Side-chain edits in a minibinder against a MYND-type domain-containing protein

The target is a MYND-type domain-containing protein from Suillineae, or possibly one domain of it: MRKSKKPQSLLRNNFNFPAFRGLPDEPENEIDLRYYDDGPFGFEPSQHWCFLGEIVDTIGLVRVLLRVKDKDGEVITIGLYTGDRGQALAPHIKIGHTVAVLYGEQHGFLDMSVGIRVEVASNIKIIPCSLEQLLKASDDVASLRKGKPRRCGSCGKDENASDNTHLRLCSRCRHTSYCGEDCQKKAWVEGHKVDCKALVGVQWFTAKNWRTFHDWFSF

The starting design is a minibinder of 67 residues: GKAETRAQVRAIFARAREEGQTLEQVKASLNALLAEVLARVDPRDWEDYEDIFDLSYLGYKMAVRAE

Co-folded model of the target and the binder:
């Protein structure tokens, strides 16, 4: 067995961020005891979960329907059964962007297809990067070198006060550091432009306490 | 009922393929039929009828793209 001492990447945790088949079924007779406790006043929520998928298609006939590919590569339908039929979400929809759904459940549609029925507008959000980019950003945050010198995102030089090596922080994502403007410009052209969007997009998730349930999350 | 509505939707798709209609023309035909259907069915059933149209159109769009 290989031993790993790296922190677990948040979005790769399949308990809090399950693929579609890991979502609770819509309750008819059973509550999913992975995410609920059987308490003295009935079933009480005890865990957070959030579905992540990449938009591969969309329609807007009556309501917004999204075709999304999950972490396991399964393509499912997300239907916007919100009061505005998904109209507020529509300007953000782009093929290749990530959709996040808080507390989604496996739903059967009238055509026997499967997916997620979203009834609360604050439970769904679109993130302007691919799922792969978002997962990589989650990895980058988990790999942050706490208690060690920051490292230039372009050239790899460590911050070192004893030789006056000081790094500038990216003002957009506030994660990646650079020796100066030249290294920042080089990193931007070589990949940080995309990574920066994903690092901004992951911040909502990393700011939350996924281990303790105090109240439902919302976007 | 719903079986008749599904048949009418299928007829729209069949005509669209015969005539080479654009997706926008198909959507216009579907919206017109949906308005007629919703006017005559109980409001408690509107979501089911809307779902028939949405899911059928999604299926049609996917089939057209698949060659």
């Amino acid at each position: 067995m290989r031993k790993s001492k790296k922190p677990q990447s948040l979005l790769r945790n399949n308990f809090n961020f399950p693929a579609f088949r890991g979502l609770p079924d819509e309750p008819e007779n059973e509550i999913d005891l992975r995410y609920y406790d059987d308490g003295p006043f009935g079933f009480e929520p005890s865990q957070h979960w959030c579905f992540l998928g990449e938009i591969v298609d969309t329609i807007g006939l009556v309501r917004v329907l999204l075709r999304v590919k999950d972490k396991d590569g399964e393509v499912i339908t997300i239907g916007l059964y919100t009061g505005d039929r998904g109209q507020a979400l529509a300007p953000h929809i782009k093929i290749g962007h990530t959709v996040a759904v808080l507390y989604g459940e496996q739903h059967g549609f009238l055509d026997m297809s499967v997916g997620i029925r979203v009834e609360v507008a604050s439970n769904i959000k679109i993130i302007p990067c691919s799922l792969e980019q978002l997962l990589k950003a989650s990895d980058d945050v988990a790999s942050l070198r706490k208690g060690k010198p920051r490292r230039c995102g372009s050239c790899g030089k460590d911050e070192n006060a004893s030789d006056n090596t000081h790094l500038r922080l990216c003002s957009r994502c506030r994660h990646t550091s650079y020796c100066g403007e030249d290294c920042q410009k080089k990193a931007w052209v070589e990949g940080h432009k995309v990574d920066c969007k994903a690092l901004v997009g992951v911040q909502w998730f990393t700011a939350k306490n996924w281990r303790t349930f105090h109240d439902w999350f919302s976007f | 009922g719903k079986a008749e509505t599904r048949a009418q939707v299928r007829a729209i798709f069949a005509r669209a393929r015969e005539e080479g209609q654009t997706l926008e023309q198909v959507k216009a035909s579907l919206n017109a039929l949906l308005a007629e259907v919703l006017a005559r069915v109980d409001p408690r059933d509107w979501e089911d009828y809307e779902d028939i149209f949405d899911l059928s159109y999604l299926g049609y769009k996917m089939a057209v793209r698949a060659e």

The site on the target combines strands and loops. Ile59, Leu61, Val62 and Leu65 offer nonpolar surface, as do Tyr81, Phe109 and Leu110. Among them sit the positive Arg63, Arg67, Arg85 and Arg117 and the negative Asp57 and Asp111. The binder meets this site mainly with helix 3, helped by helix 2.

All structures and binding changes here are computed, and none has been checked by experiment. Each mutant is made from the running best, initially the starting design, and compared with it.

The edit E50I modifies helix 3, and predicted affinity falls sharply. The binder's Glu50 rests against target Val62 and forms salt bridges with Arg63 and Arg85. Isoleucine touches Val62 and Arg85 but has no charge to offer. The binder's Glu47 takes over those arginines and leaves target Tyr81 and Arg117, which suggests that one acid cannot do both jobs.

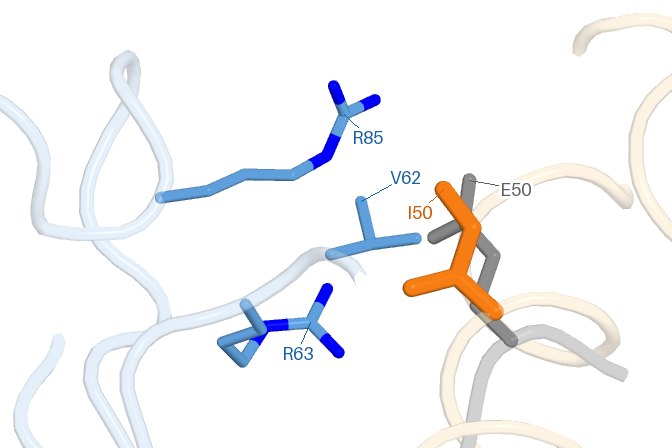
E50I beside target Val62, Arg63 and Arg85, with the old side chain in gray, the new one in orange and target residues in blue. Dashes in these pictures mark polar contacts in a single prediction; the text counts only contacts that most of the models share.

The binder with D54Y is expected to bind far less avidly than the running best. Its Asp54, in helix 3, hydrogen-bonds to the target backbone at Val62 and Arg63 and lies against Val62 and Leu65. The mutant cannot be placed reliably, so its contacts are unknown, but a bulky ring probably cannot reproduce a short carboxylate's bonds.

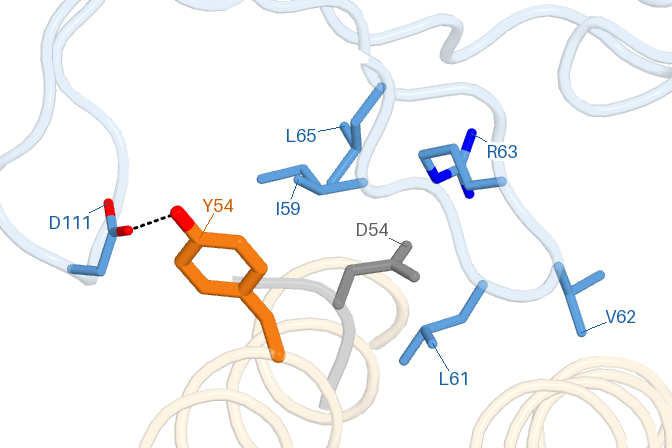
D54Y among target Ile59, Leu61, Val62, Arg63, Leu65 and Asp111.

After E47K, modelled affinity is greatly reduced. The binder's Glu47, also in helix 3, leans on target Tyr81 and pairs with Arg117. No dependable structure emerges for the lysine mutant, though reversing the charge would plausibly turn that attraction into repulsion.

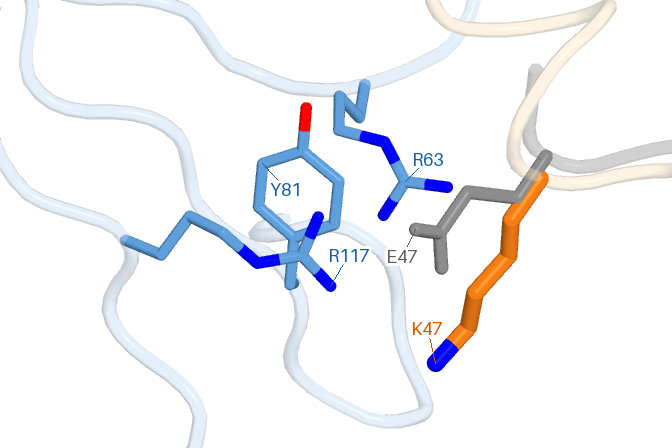
E47K with target Arg63, Tyr81 and Arg117.

Per the model, F53V probably leaves affinity about where it is. Phe53 in the binder's helix 3 only grazes target Leu61, and valine does the same, so the aromatic ring appears to add little to the interface. The starting design remains the running best.

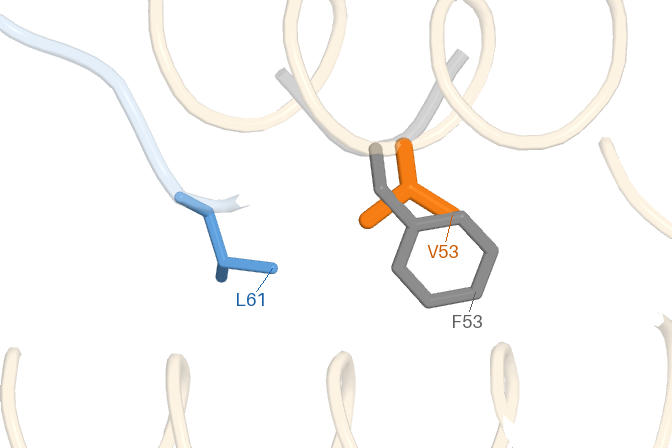
F53V next to target Leu61.

For N31R, the computed change in binding is an increase. Asn31, in the binder's helix 2, hardly reaches target Leu61. The longer arginine lies against that leucine and hydrogen-bonds to its backbone. The gain likely comes from combining reach with a hydrogen-bond donor, which suits an accessible loop backbone. N31R is carried forward.

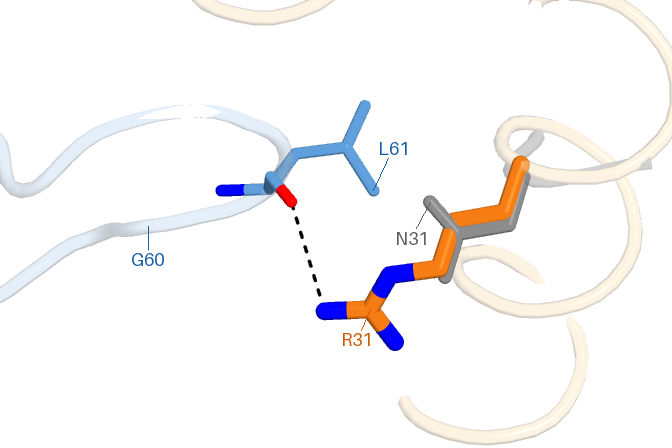
N31R beside target Gly60 and Leu61.

The E18A mutant's engagement with the target is predicted to remain steady. Position 18 lies in the binder's helix 1, where neither glutamate nor alanine makes lasting contact with the target. The edit is not kept.

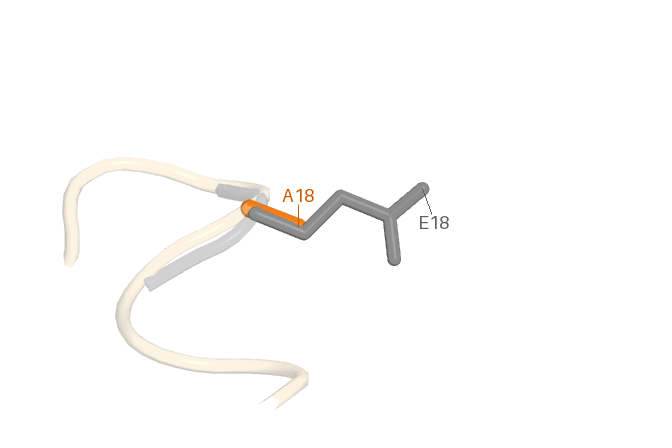
E18A, with no target residue near enough to draw.

With E50W in the binder, predicted affinity falls. Tryptophan covers target Val62 and Arg85 but gives up the glutamate's salt bridges. The binder's Glu47 again leaves target Tyr81 and Arg117 for Arg63, and the binder's Arg31 loses its backbone hydrogen bond. Since isoleucine and tryptophan both lose out, charge seems to matter more here than nonpolar contact.

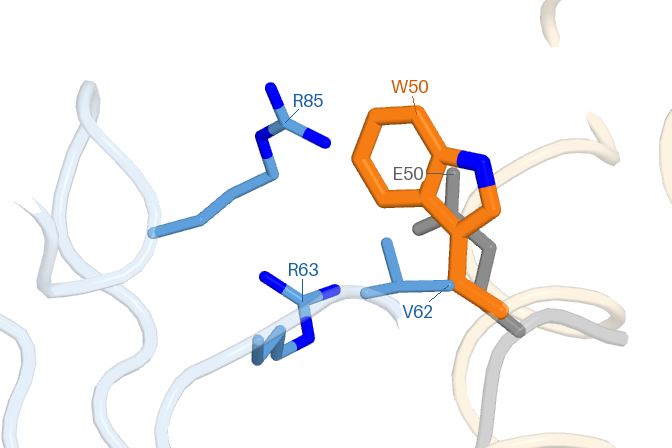
E50W with target Val62, Arg63 and Arg85.

The binder with R65D should, by the calculation, bind more avidly than the running best. Its Arg65, near the end of helix 3, forms a salt bridge with target Asp57. Aspartate instead puts like charges close together, and the binder's Lys61 loses its hydrogen bond to the backbone of target Thr58. These contacts do not explain the gain. R65D joins N31R in the running best.

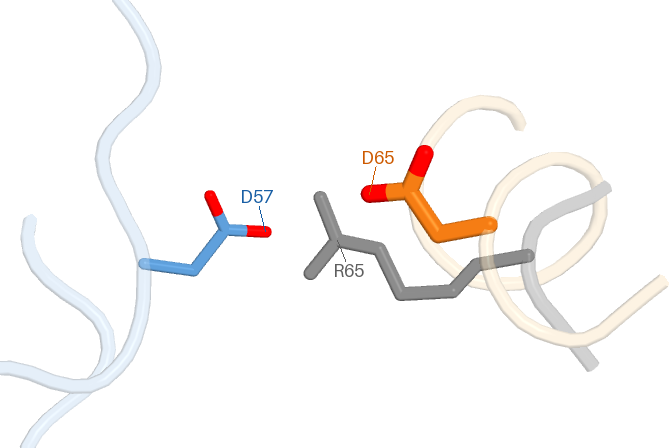
R65D near target Asp57.

Computed affinity after L30M is essentially unchanged. Leu30 in the binder's helix 2 sits against target Leu61, and methionine, a flexible nonpolar side chain of similar size, preserves the contact. The running best keeps its leucine.

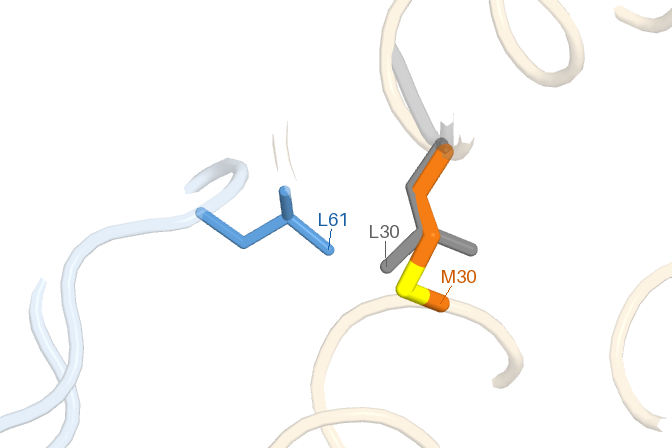
L30M beside target Leu61.

According to the model, L55K probably lowers affinity. The binder's Leu55, in helix 3, nestles against the target loop of Phe109, Leu110 and Asp111. Lysine keeps Phe109 and Asp111 and adds a hydrogen bond to target Ser113, but both it and the binder's Asp51 lose touch with Leu110. The new bond apparently does not repay the lost nonpolar packing.

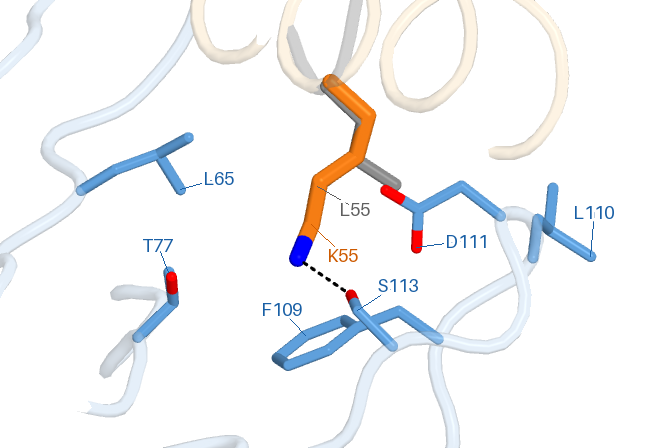
L55K with target residues including Phe109, Leu110, Asp111 and Ser113.

For D54F, the predicted change in binding is a large decrease. In the running best, Asp54 has a salt bridge to target Arg63 as well as its bonds to the backbone of Val62 and Arg63. Phenylalanine touches target Leu61, Val62, Arg63, Leu65 and Tyr81, yet makes none of those polar links. Taken with D54Y, this suggests that broad aromatic contact is a poor substitute for a well-placed carboxylate.

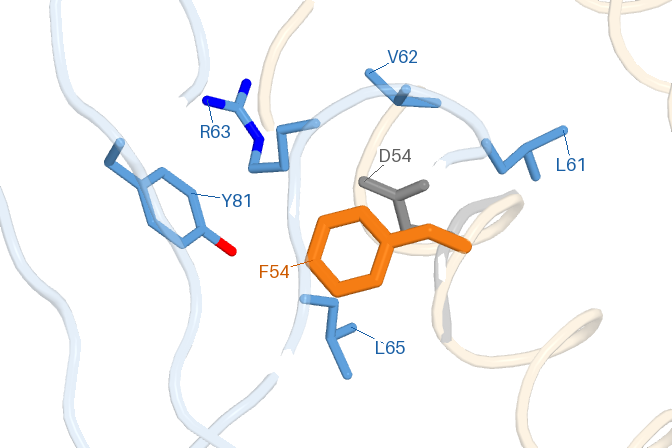
D54F among target Leu61, Val62, Arg63, Leu65 and Tyr81.

The L55V mutant's modelled engagement with the target fades markedly. Valine is nonpolar like leucine but shorter, and it retains only target Asp111, losing Phe109 and Leu110. As with lysine, the trouble seems to be incomplete coverage of this loop. Valine's branching close to the backbone is also less favorable in a helix.

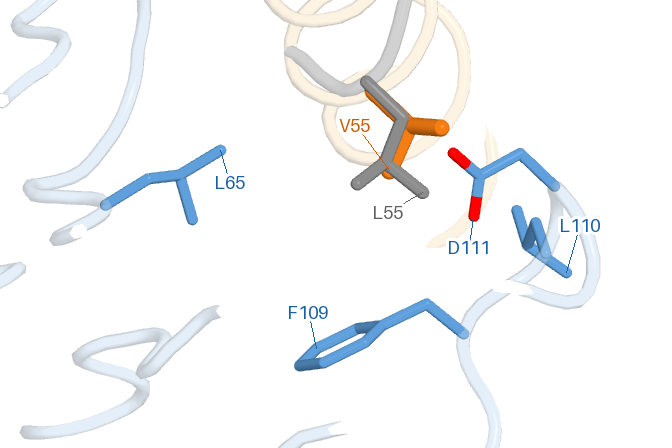
L55V with target Leu65, Phe109, Leu110 and Asp111.

When E47L modifies the binder, predicted affinity drops. Leucine merely brushes target Arg63 and Arg117, without the glutamate's salt bridge to Arg117 or its contact with Tyr81. Both a neutral and a positive replacement fare worse, pointing to a need for negative charge here.

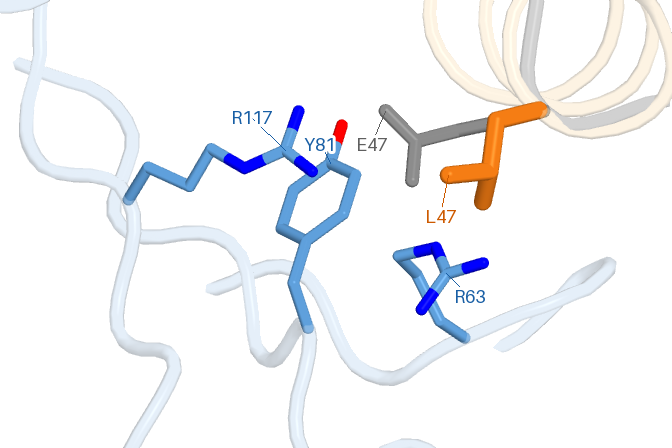
E47L near target Arg63, Tyr81 and Arg117.

The binder with M62W is expected to bind much less avidly than the running best. Its Met62, in helix 3, lies against target Arg67. Tryptophan meets target Val56 instead, while the binder's Leu58 picks up target Thr77. A flexible methionine may fit along the arginine in a way that a large, rigid ring cannot.

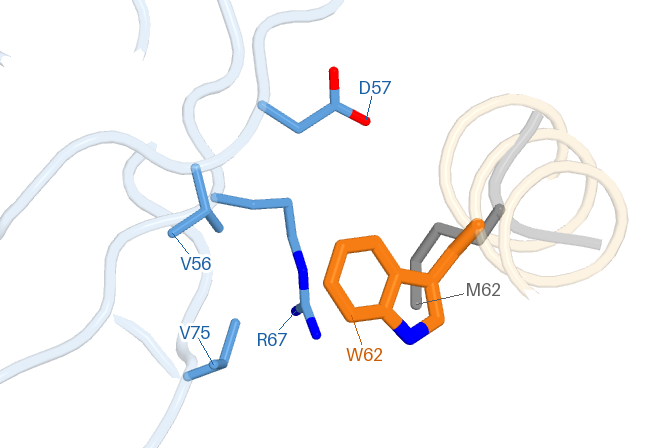
M62W with target Val56, Asp57, Arg67 and Val75.

After L30F, computed affinity is reduced. Phenylalanine contacts target Leu61 just as leucine and methionine do, so the contacts alone give no reason for the loss. The ring may simply be too bulky or rigid for this spot on helix 2.

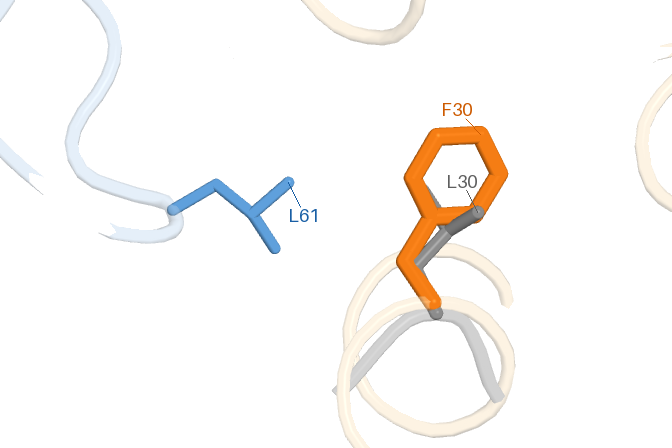
L30F next to target Leu61.

Per the model, F53R probably lowers affinity a great deal. The binder's Phe53 only skims target Leu61, and the arginine mutant has no trustworthy placement from which to read contacts. Because valine is tolerated, the position may need a nonpolar residue to support the binder's own fold, or a positive charge may be unwelcome near target Arg63.

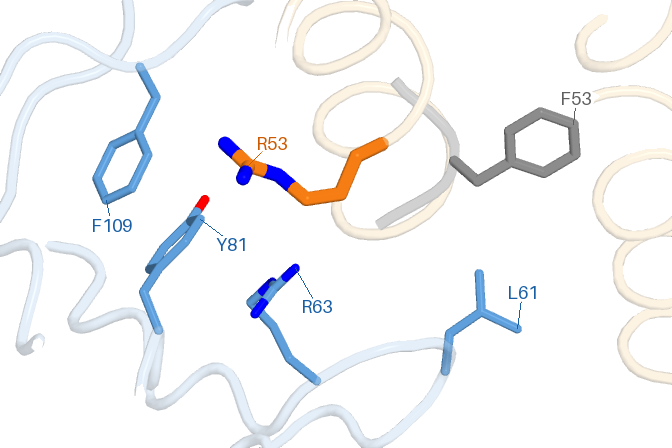
F53R laid onto the earlier design's pose, with target Leu61, Arg63, Tyr81 and Phe109.

The best design of the series carries N31R and R65D, and is predicted to bind far better than the start: GKAETRAQVRAIFARAREEGQTLEQVKASLRALLAEVLARVDPRDWEDYEDIFDLSYLGYKMAVDAE

Its interface is modelled with confidence, and in it the binder's Arg31 hydrogen-bonds to the target backbone at both Gly60 and Leu61.

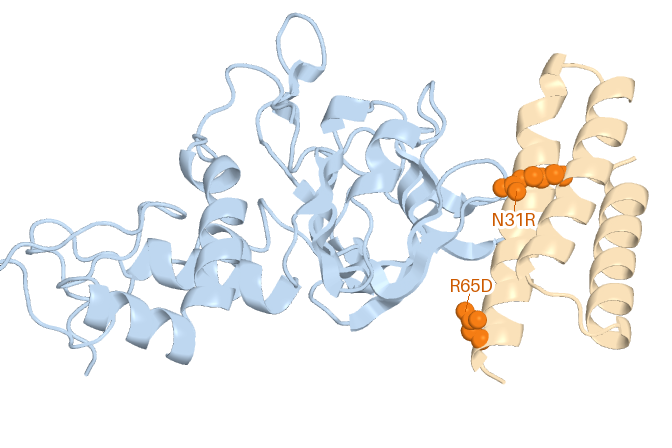
The whole final complex, with the target in pale blue, the binder in pale orange and the side chains that differ from the start as orange spheres.

Against this target, the predictions favor an acidic stretch on the binder's helix 3: Glu47 for target Arg117, Glu50 for Arg63 and Arg85, and Asp54 for Arg63 and the loop backbone. Further along, they favor leucine at binder position 55 to cover target Phe109 and Leu110, and methionine at 62 against target Arg67. The binder's Tyr57, Leu58 and Lys61 gather around target Ile59, though no mutant tests them. On helix 2, target Leu61 is best met by leucine or methionine at position 30 and arginine at 31. Aspartate is preferred to arginine at binder position 65, for reasons that remain unclear.

The predictions disfavor replacing the binder's acids at 47, 50 or 54, shortening or charging the side chain at 55, and placing arginine at 53, where phenylalanine and valine both serve. They also argue against large aromatic rings at 30, 50, 54 and 62, even where a ring touches more of the target.